Designing a nanobody against a halobacterial PLD-like domain-containing protein

The target is a PLD-like domain-containing protein from Halobacteria, possibly a single domain of it: MVEQAVFDNRFTERLVVEAVRRLFDADGTVYLATGYLTWSGYLAIRDKILEFLARSPDNRVVIVVSTGADQFSRLVATALWNLDFDDRIRLLTYRDGFVHPKLYLRDGPDPALVMGSANLTWDGLGKNLELAWYYEPDDPADPVFQSHLEWMLRFVTACDRVTPADLKRYVRLRKTIDTWTSKGRINLSTMLRRAVPFGRRSSSFEAPLSFDDEQ

The starting binder is a nanobody, numbered sequentially along its chain: DVQLVESGGGLVQPGGSLRLSCAASGRTSSINYMGWFRQAPGKEREFIGAIRWRGGARYYALSEKGRFTISRDNSKNTLYLQMNSLRPEDTAVYYCAAARGFPLVRAGDADYWGQGTLVTVSS

Backbone model:
Amino acid sequence: MVEQAVFDNRFTERLVVEAVRRLFDADGTVYLATGYLTWSGYLAIRDKILEFLARSPDNRVVIVVSTGADQFSRLVATALWNLDFDDRIRLLTYRDGFVHPKLYLRDGPDPALVMGSANLTWDGLGKNLELAWYYEPDDPADPVFQSHLEWMLRFVTACDRVTPADLKRYVRLRKTIDTWTSKGRINLSTMLRRAVPFGRRSSSFEAPLSFDDEQ
Amino acid sequence: DVQLVESGGGLVQPGGSLRLSCAASGRTSSINYMGWFRQAPGKEREFIGAIRWRGGARYYALSEKGRFTISRDNSKNTLYLQMNSLRPEDTAVYYCAAARGFPLVRAGDADYWGQGTLVTVSS
């Protein structure tokens, strides 16, 4: 049976974080494509990520972030660095533009997705008035779910993989820049965009895949 | 724990057709994606296309649009690659690949590989 609900942190009395956390309650690959990933947003789902990865060796998490304009917390980067990150968590970055989608989905035997206005920040997940749609089809071949997954696959194939060495370098550079900003030495947002050459640059903005369901 | 065995390679004339097969055995319930790559002499392994096992959605590299078709036989855990209008530049070793969690798009995404089957397109 198809399940769906609206989450908004307010009028529905359902917090968006509850929808995102549900994505980790079944096995599969969970994709998190977000405009912003802060420490408080990560903490709100960290226990579910850890439980999910412990439940099956086949479970995977894909996180797509951008390093522009404080979109990705260095504390989250540090936490991911300290996990066995390149085994079953894959961090991706998109360098050809500003990343602002908010699409979270589980691909597996029991697929589900969350799409809406909320970033992975506590403001988005539990505080602001947001609008998010939770959708759980009863069939992995469901065309609505499949169209969202196709978008996600096109997006992740346009991204560069972040290696552990890249992540260590990002954490070190970001920590230095954050320290200088707190002391009033530099104005950061433009500087950070230029100073963190992170992942390999994609040379194409076109999706490299075509989808076909003719059988 | 998962074994992939390709078959169906061989010599074919330009303009001809060939169908490759890949039989999966072992712990196949863990597979989310199966797909095809190829490697021509002196080149890196190139993605051709894949199928999302639990939904049947198929996707292809844009460069291979129109000539190659992926299909499966669920009852035999077998993946097929139908290749039509073959050209000499399609000469390569063709590999079957499978992935447990990450989608197949790059060679590094594969958890399992077959041994490869040679396809030669020549007069």
């Amino acid at each position: 049976m198809v399940e769906q609900a609206v989450f908004d942190n307010r009028f529905t009395e359902r917090l968006v974080v509850e929808a995102v956390r549900r994505l980790f309650d079944a096995d599969g690959t969970v994709y998190l494509a977000t405009g912003y990933l802060t420490w408080s947003g990560y903490l709100a789902i960290r226990d579910k990520i850890l439980e999910f990865l412990a439940r099956s060796p086949d479970n995977r998490v894909v996180i797509v972030v951008s390093t522009g304009a404080d979109q990705f917390s260095r504390l989250v980067a540090t936490a991911l660095w300290n996990l066995d990150f390149d085994d079953r968590i894959r961090l991706l970055t998109y360098r050809d533009g500003f990343v602002h989608p908010k699409l979270y989905l589980r691909d597996g035997p029991d697929p589900a997705l969350v799409m809406g206005s909320a970033n992975l920040t506590w403001d988005g997940l539990g505080k602001n008035l947001e609008l998010a749609w939770y959708y759980e089809p009863d069939d992995p071949a469901d065309p609505v779910f499949q169209s969202h997954l196709e978008w996600m696959l096109r997006f992740v194939t346009a991204c560069d993989r972040v290696t552990p060495a890249d992540l260590k370098r990002y954490v070190r550079l970001r920590k230095t820049i954050d320290t200088w900003t707190s002391k009033g030495r530099i104005n950061l947002s433009t500087m950070l965009r230029r100073a963190v050459p992170f992942g390999r640059r994609s040379s194409s903005f076109e999706a490299p895949l075509s989808f076909d369901d003719e059988q | 724990d998962v074994q992939l065995v390709e078959s169906g390679g061989g010599l074919v004339q330009p303009g001809g057709s060939l169908r490759l097969s890949c039989a999966a055995s072992g712990r196949t319930s863990s597979i989310n994606y199966m797909g095809w790559f190829r490697q021509a002499p002196g080149k890196e392994r190139e993605f051709i296309g894949a199928i999302r096992w639990r939904g049947g959605a198929r996707y292809y590299a844009l460069s291979e649009k129109g000539r190659f078709t992926i299909s499966r036989d669920n009852s035999k855990n077998t993946l097929y690659l139908q290749m039509n209008s073959l050209r000499p530049e399609d000469t390569a070793v063709y590999y079957c690949a499978a992935a447990r969690g990450f989608p197949l798009v790059r060679a590094g995404d594969a958890d399992y590989w077959g041994q490869g089957t040679l396809v030669t397109v020549s007069s």

All structures and outcomes here come from computational predictions assessed at the interface, and none is measured.

What happens with F102G, in the binder's CDR3 loop? The design ranks worse than the start. The phenylalanine lies against target R60, V62, R88 and R90, whereas glycine makes only a backbone hydrogen bond to target T29. The ring probably matters because it covers the valine and the nonpolar stems of the arginines.

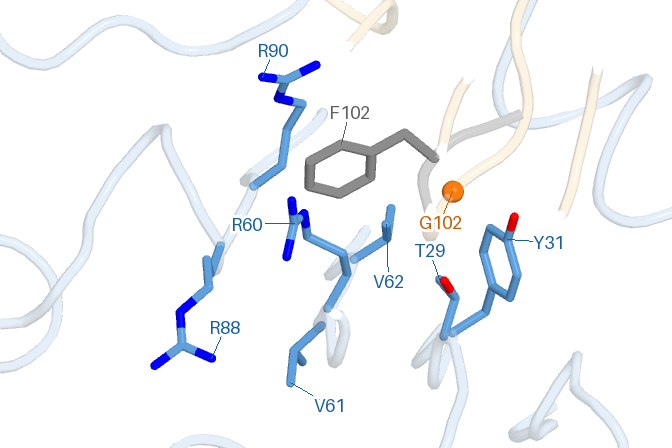
F102G is shown with the old side chain in gray, the new residue in orange, and target residues including T29, R60, V62, R88 and R90 in blue. Dashes in these pictures mark polar contacts in a single prediction; the text counts only contacts that most of the models share.

How does I31L, in CDR1, fare? It ranks about the same, so the start remains the best design so far. Neither side chain keeps a steady contact with the target.

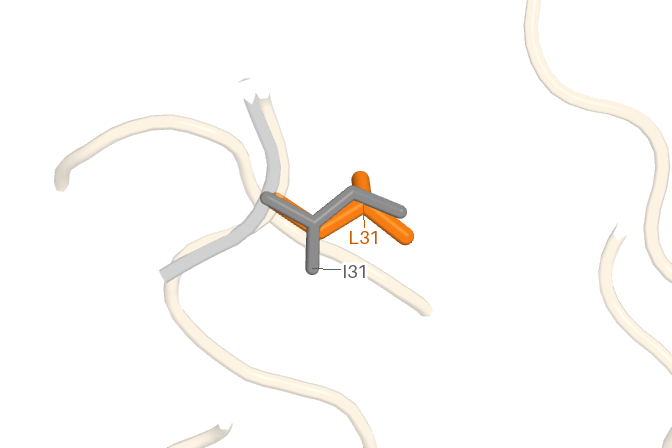
I31L is shown, with no target residue close enough to draw.

What about R52H, in CDR2? This design ranks better and becomes the best design so far. Arginine forms a salt bridge with target D107, touches F145 and L149, and hydrogen-bonds to the P140 backbone. Histidine keeps the L149 contact and hydrogen-bonds to D107. Meanwhile, binder Y33 moves its hydrogen bond from target D107 to target Y31 and settles against L153. The shorter side chain may help by letting its neighbor fit differently.

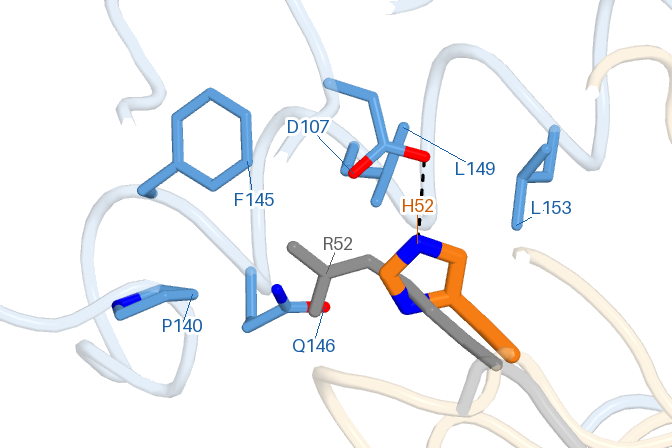
R52H is shown with target D107, P140, F145, L149 and L153.

With H52 in place, what does N32S+Y33D+R100S do in CDR1 and CDR3? It ranks far worse. Binder position 32 loses its hydrogen bond to target T29, and position 33 lets go of target Y31 and L153. Position 100 trades a salt bridge with target D58 for a backbone hydrogen bond to target R60. Removing the positive charge beside R60 apparently cannot offset these losses.

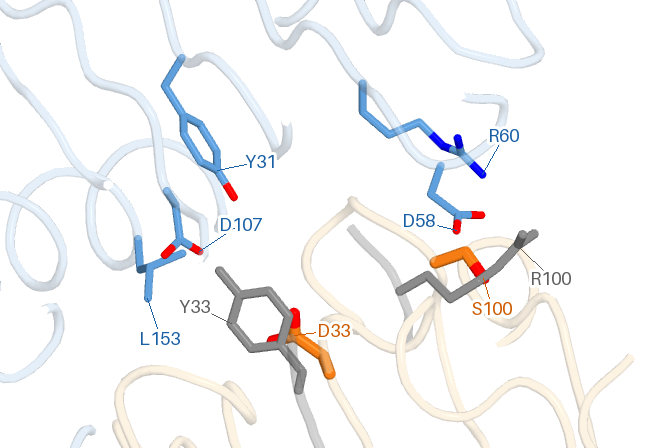
R100S and Y33D are shown with target Y31, D58, R60, D107 and L153.

Where does S30Y+G101E+F102W+V105I, in the same loops, land? Far worse than the best design so far, with a shifted pose. Binder E101 gives up glycine's backbone hydrogen bond to target T29 and brings a negative charge near target D58. Binder W102 keeps the old ring's partners, I105 meets target V156 and T157, and binder Y30 finds no lasting contact. Charge repulsion is a plausible cause, though it is not isolated.

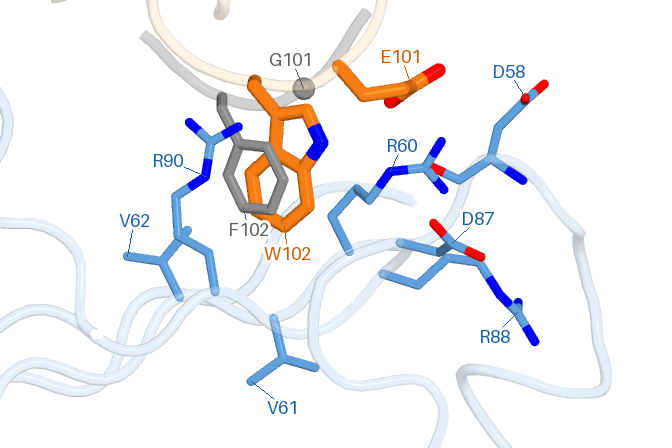
F102W and G101E are shown with target D58, R60, V62, R88 and R90.

What follows from Y33F+R54P+F102V+P103S, spread over all three loops? The design ranks far worse and cannot be placed reliably on the target. The edits remove the hydroxyl that bonds to target Y31, the arginine beside target G108, P109 and P140, the ring over target V62 and the proline against target L153. Their separate effects are unknown.

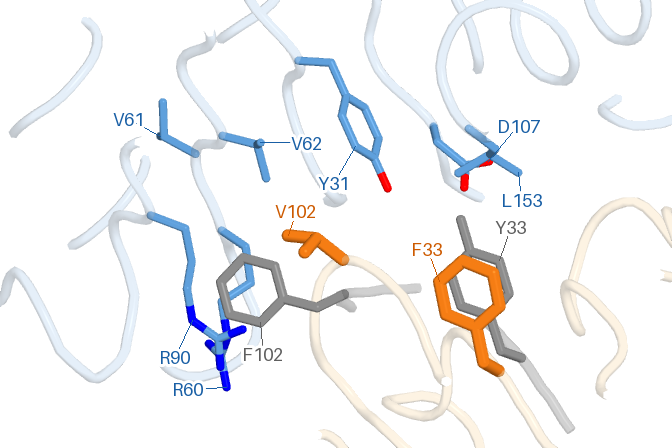
F102V and Y33F are shown with target Y31, R60, V62, R90 and L153.

What does G101F do on its own in CDR3? It ranks far worse. The ring rests on target D58 and R60, but the backbone hydrogen bond to target T29 disappears. So do the salt bridges from binder R27 to target D58 and from binder D109 to target R90. In this setting, the added bulk seems to disturb the surrounding contacts.

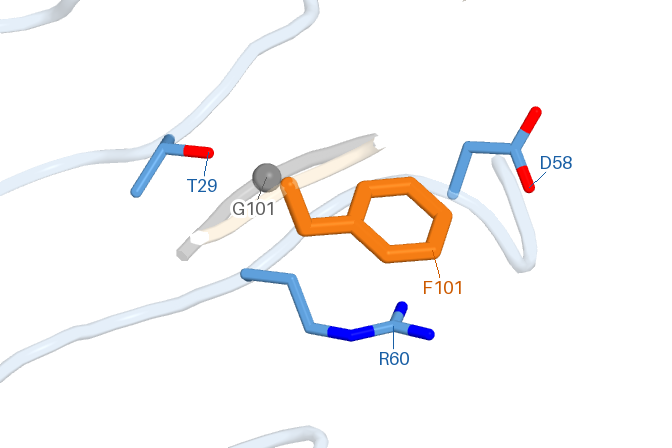
G101F is shown with target T29, D58 and R60.

How about N32R+Y33H+R54L+R58T, in CDR1 and CDR2? It ranks better, and all four edits are carried forward. Binder positions 32 and 33 lose their hydrogen bonds to target T29 and Y31, though H33 stays against target L153 and L54 against target P140. The pose shifts, taking binder position 58 from target D212 and E214 to the fringe of the helix bearing E150 and R154. Binder H52 and the A57 backbone now hydrogen-bond to target Q146, and A57 meets target E150. This closer fit to the helix may explain the gain, but no single edit can claim it.

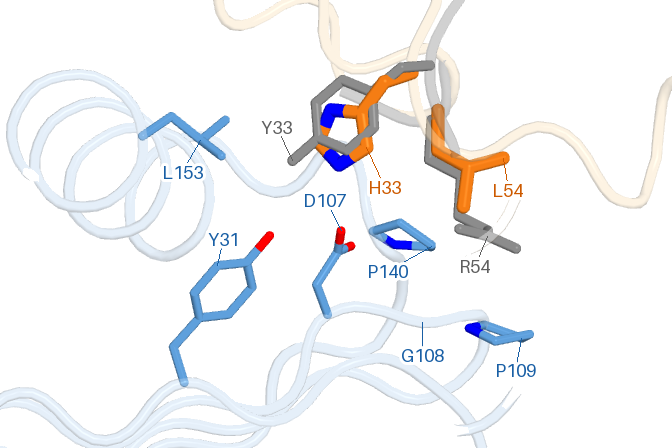
R54L and Y33H are shown with target Y31, G108, P109, P140 and L153.

From there, what does R32F+H52R+V105T+R106S bring? A design that ranks worse. Binder F32 reaches target D58, R52 forms a salt bridge with target D107, and T105 touches target V156 and T157. However, position 52 loses its hydrogen bond to target Q146, binder H33 leaves target L153, and position 106 no longer grazes target D160. The losses along the helix may outweigh the gains.

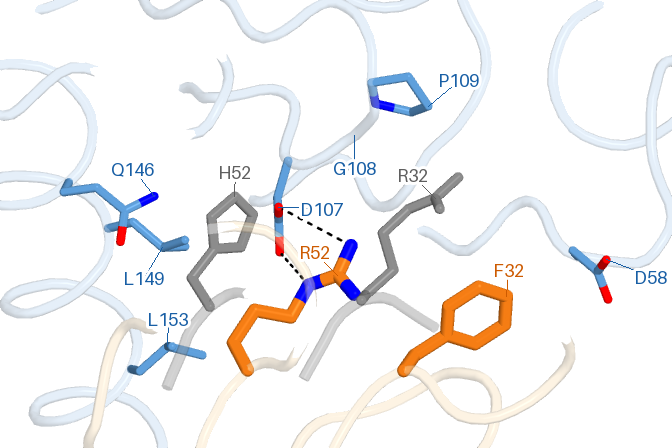
H52R and R32F are shown with target D58, D107, Q146, L149 and L153.

What is the effect of G56E+F102L+P103Y, in CDR2 and CDR3? This combination ranks worse. Binder E56 adds a backbone hydrogen bond to target Q146, and Y103 hydrogen-bonds to target R90 while losing proline's contact with target L153. Binder L102 retains target R60 and R90 but misses V62, R88 and I89. Poorer coverage of that patch could be responsible.

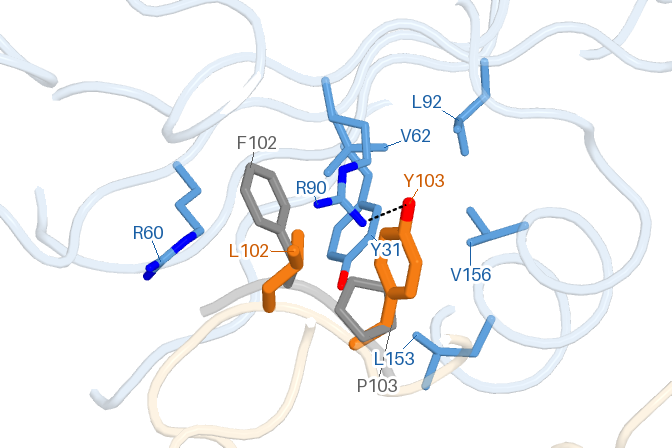
F102L and P103Y are shown with target Y31, R60, V62, R90 and L153.

How does L54N+G56A+G101K+P103L compare? It ranks far worse, and its placement is too uncertain to read new contacts. Beforehand, binder L54 touches target P140, the G101 backbone bonds to target T29, and P103 fits against target Y31 and L153. Disturbing any of these could contribute.

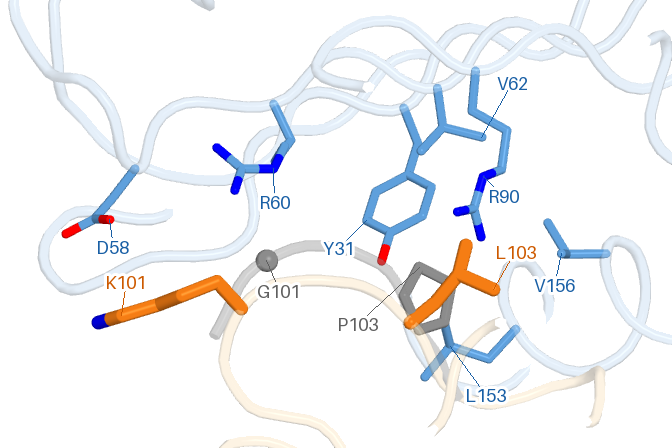
P103L and G101K are shown with target Y31, D58, R60 and L153.

And R32G+A57L+F102R+P103A? Far worse is the ranking here too, with no dependable pose. The edits enlarge binder A57, which sits against target Q146 and E150, and replace both F102 and P103. An arginine at 102 might be repelled by target R60, R88 and R90, but no new contacts are available to support that.

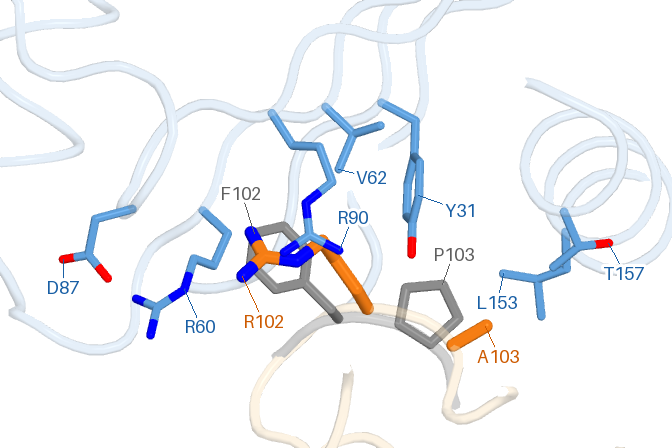
F102R and P103A are shown with target Y31, R60, V62, R90 and L153.

What becomes of the binder with H33Y+Y59D+G101T+P103M? It ranks far worse, and the prediction settles on no convincing arrangement. Binder H33, Y59 and P103 all lean on target L153 in the best design so far. Changing them together, with a charged aspartate among the replacements, may break up this hydrophobic contact.

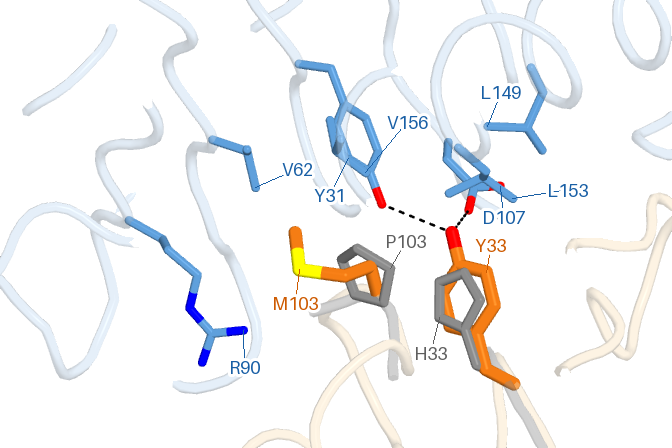
P103M and H33Y are shown with target Y31, D107, L149, L153 and V156.

Where does H52R+G101F+V105A stand? It ranks better and takes over as the best design so far. Binder R52 makes a salt bridge with target D107, A105 stays on target T157, and F101 exchanges the backbone bond to target T29 for contact with D58 and R60. Elsewhere, binder R32 now hydrogen-bonds to target T29 and the D58 backbone, and framework residue F47 reaches target T157.

Recall that G101F alone ranks far worse in the earlier setting, where histidine also beats arginine at 52. The shifted pose, with R32 available to take over the T29 bond, may change what these positions accept, although the three edits are not separated here.

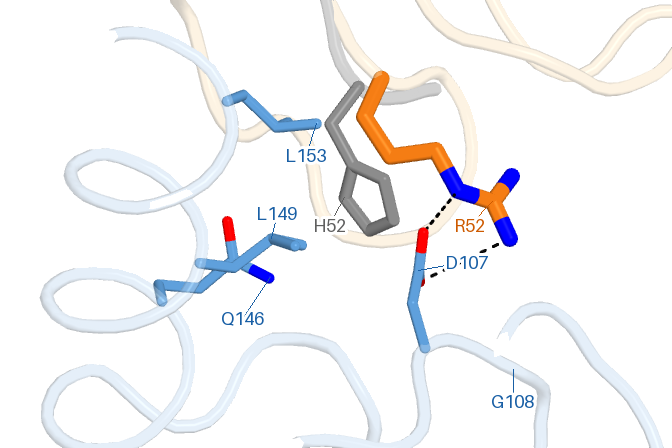
H52R is shown with target D107, G108, Q146, L149 and L153.

With those edits kept, what does R32Y do in CDR1? The design ranks far worse. The hydrogen bonds to target T29 and the D58 backbone vanish, and tyrosine finds no stable partner. Arginine's reach and hydrogen-bond donors appear well suited to this spot.

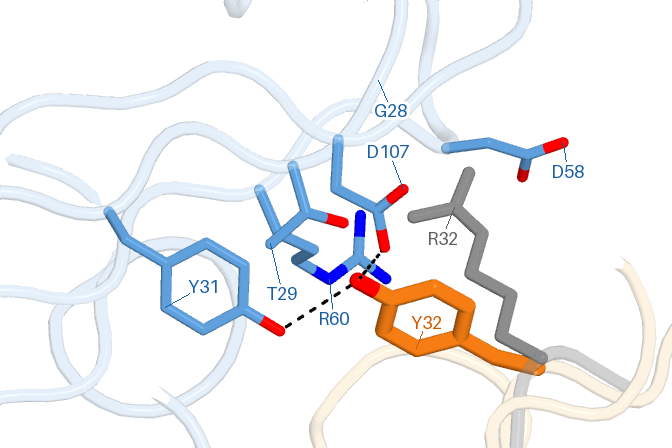
R32Y is shown with target G28, T29, D58 and R60.

What comes of R32E+L54D+G55K, in CDR1 and CDR2? It also ranks far worse. Binder E32 only brushes target T29, and D54 loses leucine's contacts with target G108, P109 and P140, although binder K55 reaches P140. Glutamate cannot donate arginine's hydrogen bonds, and aspartate probably suits the proline-lined surface poorly.

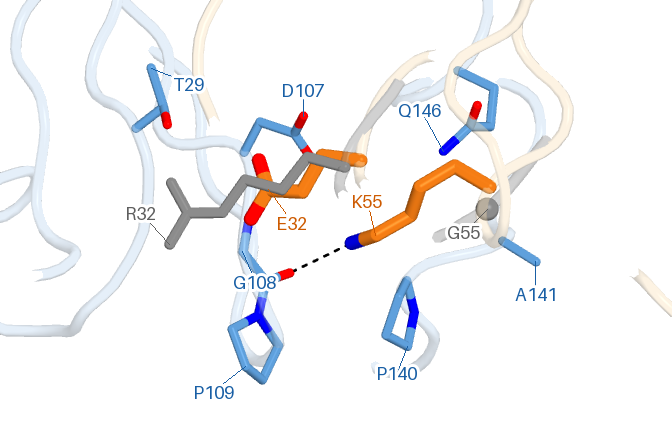
G55K and R32E are shown with target T29, G108, P109 and P140.

How does G56W, in CDR2, turn out? It ranks worse. Glycine skims target Q146, while tryptophan lies against it, so the contacts do not explain the drop.

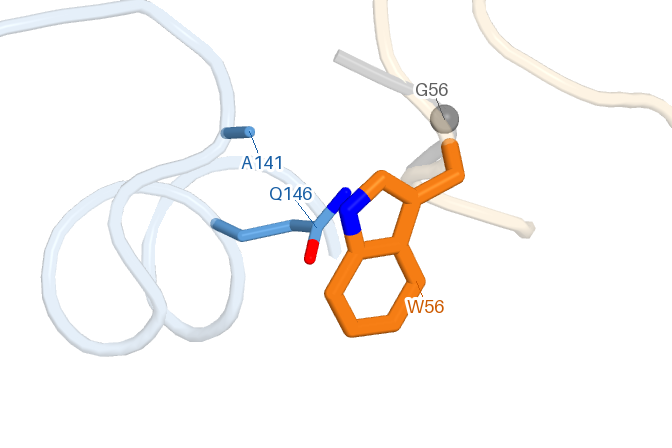
G56W is shown with target A141 and Q146.

What about R106V, in CDR3? The ranking is essentially unchanged, and the edit is not kept. Valine loses arginine's salt bridge with target D160 and its hydrogen bond to the target C159 backbone, while binder F102 regains target R88. The lost bonds may be worth little, or the regained contact may compensate.

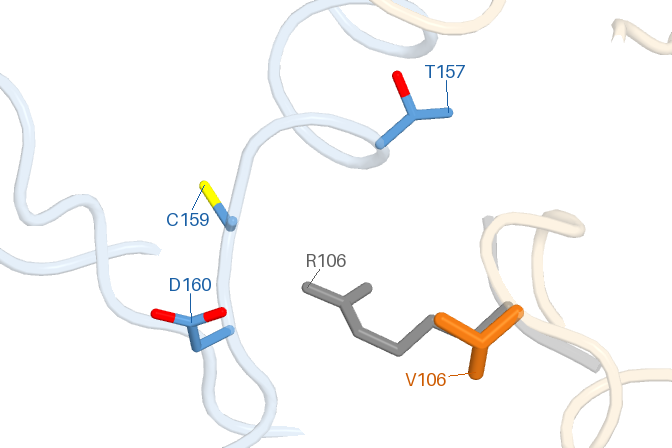
R106V is shown with target T157, C159 and D160.

The best design overall carries N32R+Y33H+R54L+R58T+G101F+V105A, with position 52 back at arginine. It ranks far better than the start and has a confidently predicted interface: DVQLVESGGGLVQPGGSLRLSCAASGRTSSIRHMGWFRQAPGKEREFIGAIRWLGGATYYALSEKGRFTISRDNSKNTLYLQMNSLRPEDTAVYYCAAARFFPLARAGDADYWGQGTLVTVSS

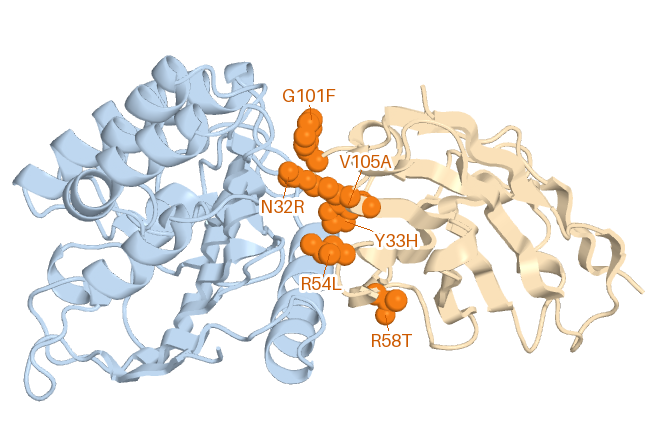
The final complex is shown with the target in pale blue, the binder in pale orange, and side chains that differ from the start as orange spheres.

So what does this target want from a binder? The predictions favor a hydrophobic CDR3 across its strands and helix, with F102 over target R60, V62 and R90, and P103 against target Y31, L153 and V156. Every design replacing either ranks worse, though only F102 is tested alone. Binder H33, F47, A57, Y59, L62 and A105 extend the packing along the helix, and L54 covers the target's loop prolines.

Around that core, the predictions favor a long hydrogen-bond donor, arginine, at binder position 32 to reach target T29 and D58. Salt bridges join binder R52 to target D107 and binder D109 to target R90. Histidine versus arginine at 52, and glycine versus phenylalanine at 101, appear to depend on the surrounding residues, while binder positions 31 and 106 tolerate the swaps tried. The predictions argue against stripping the ring from 102, tyrosine at 32 and tryptophan at 56, and, less certainly because the edits come in groups, against acidic residues at 32, 33, 54, 59 and 101.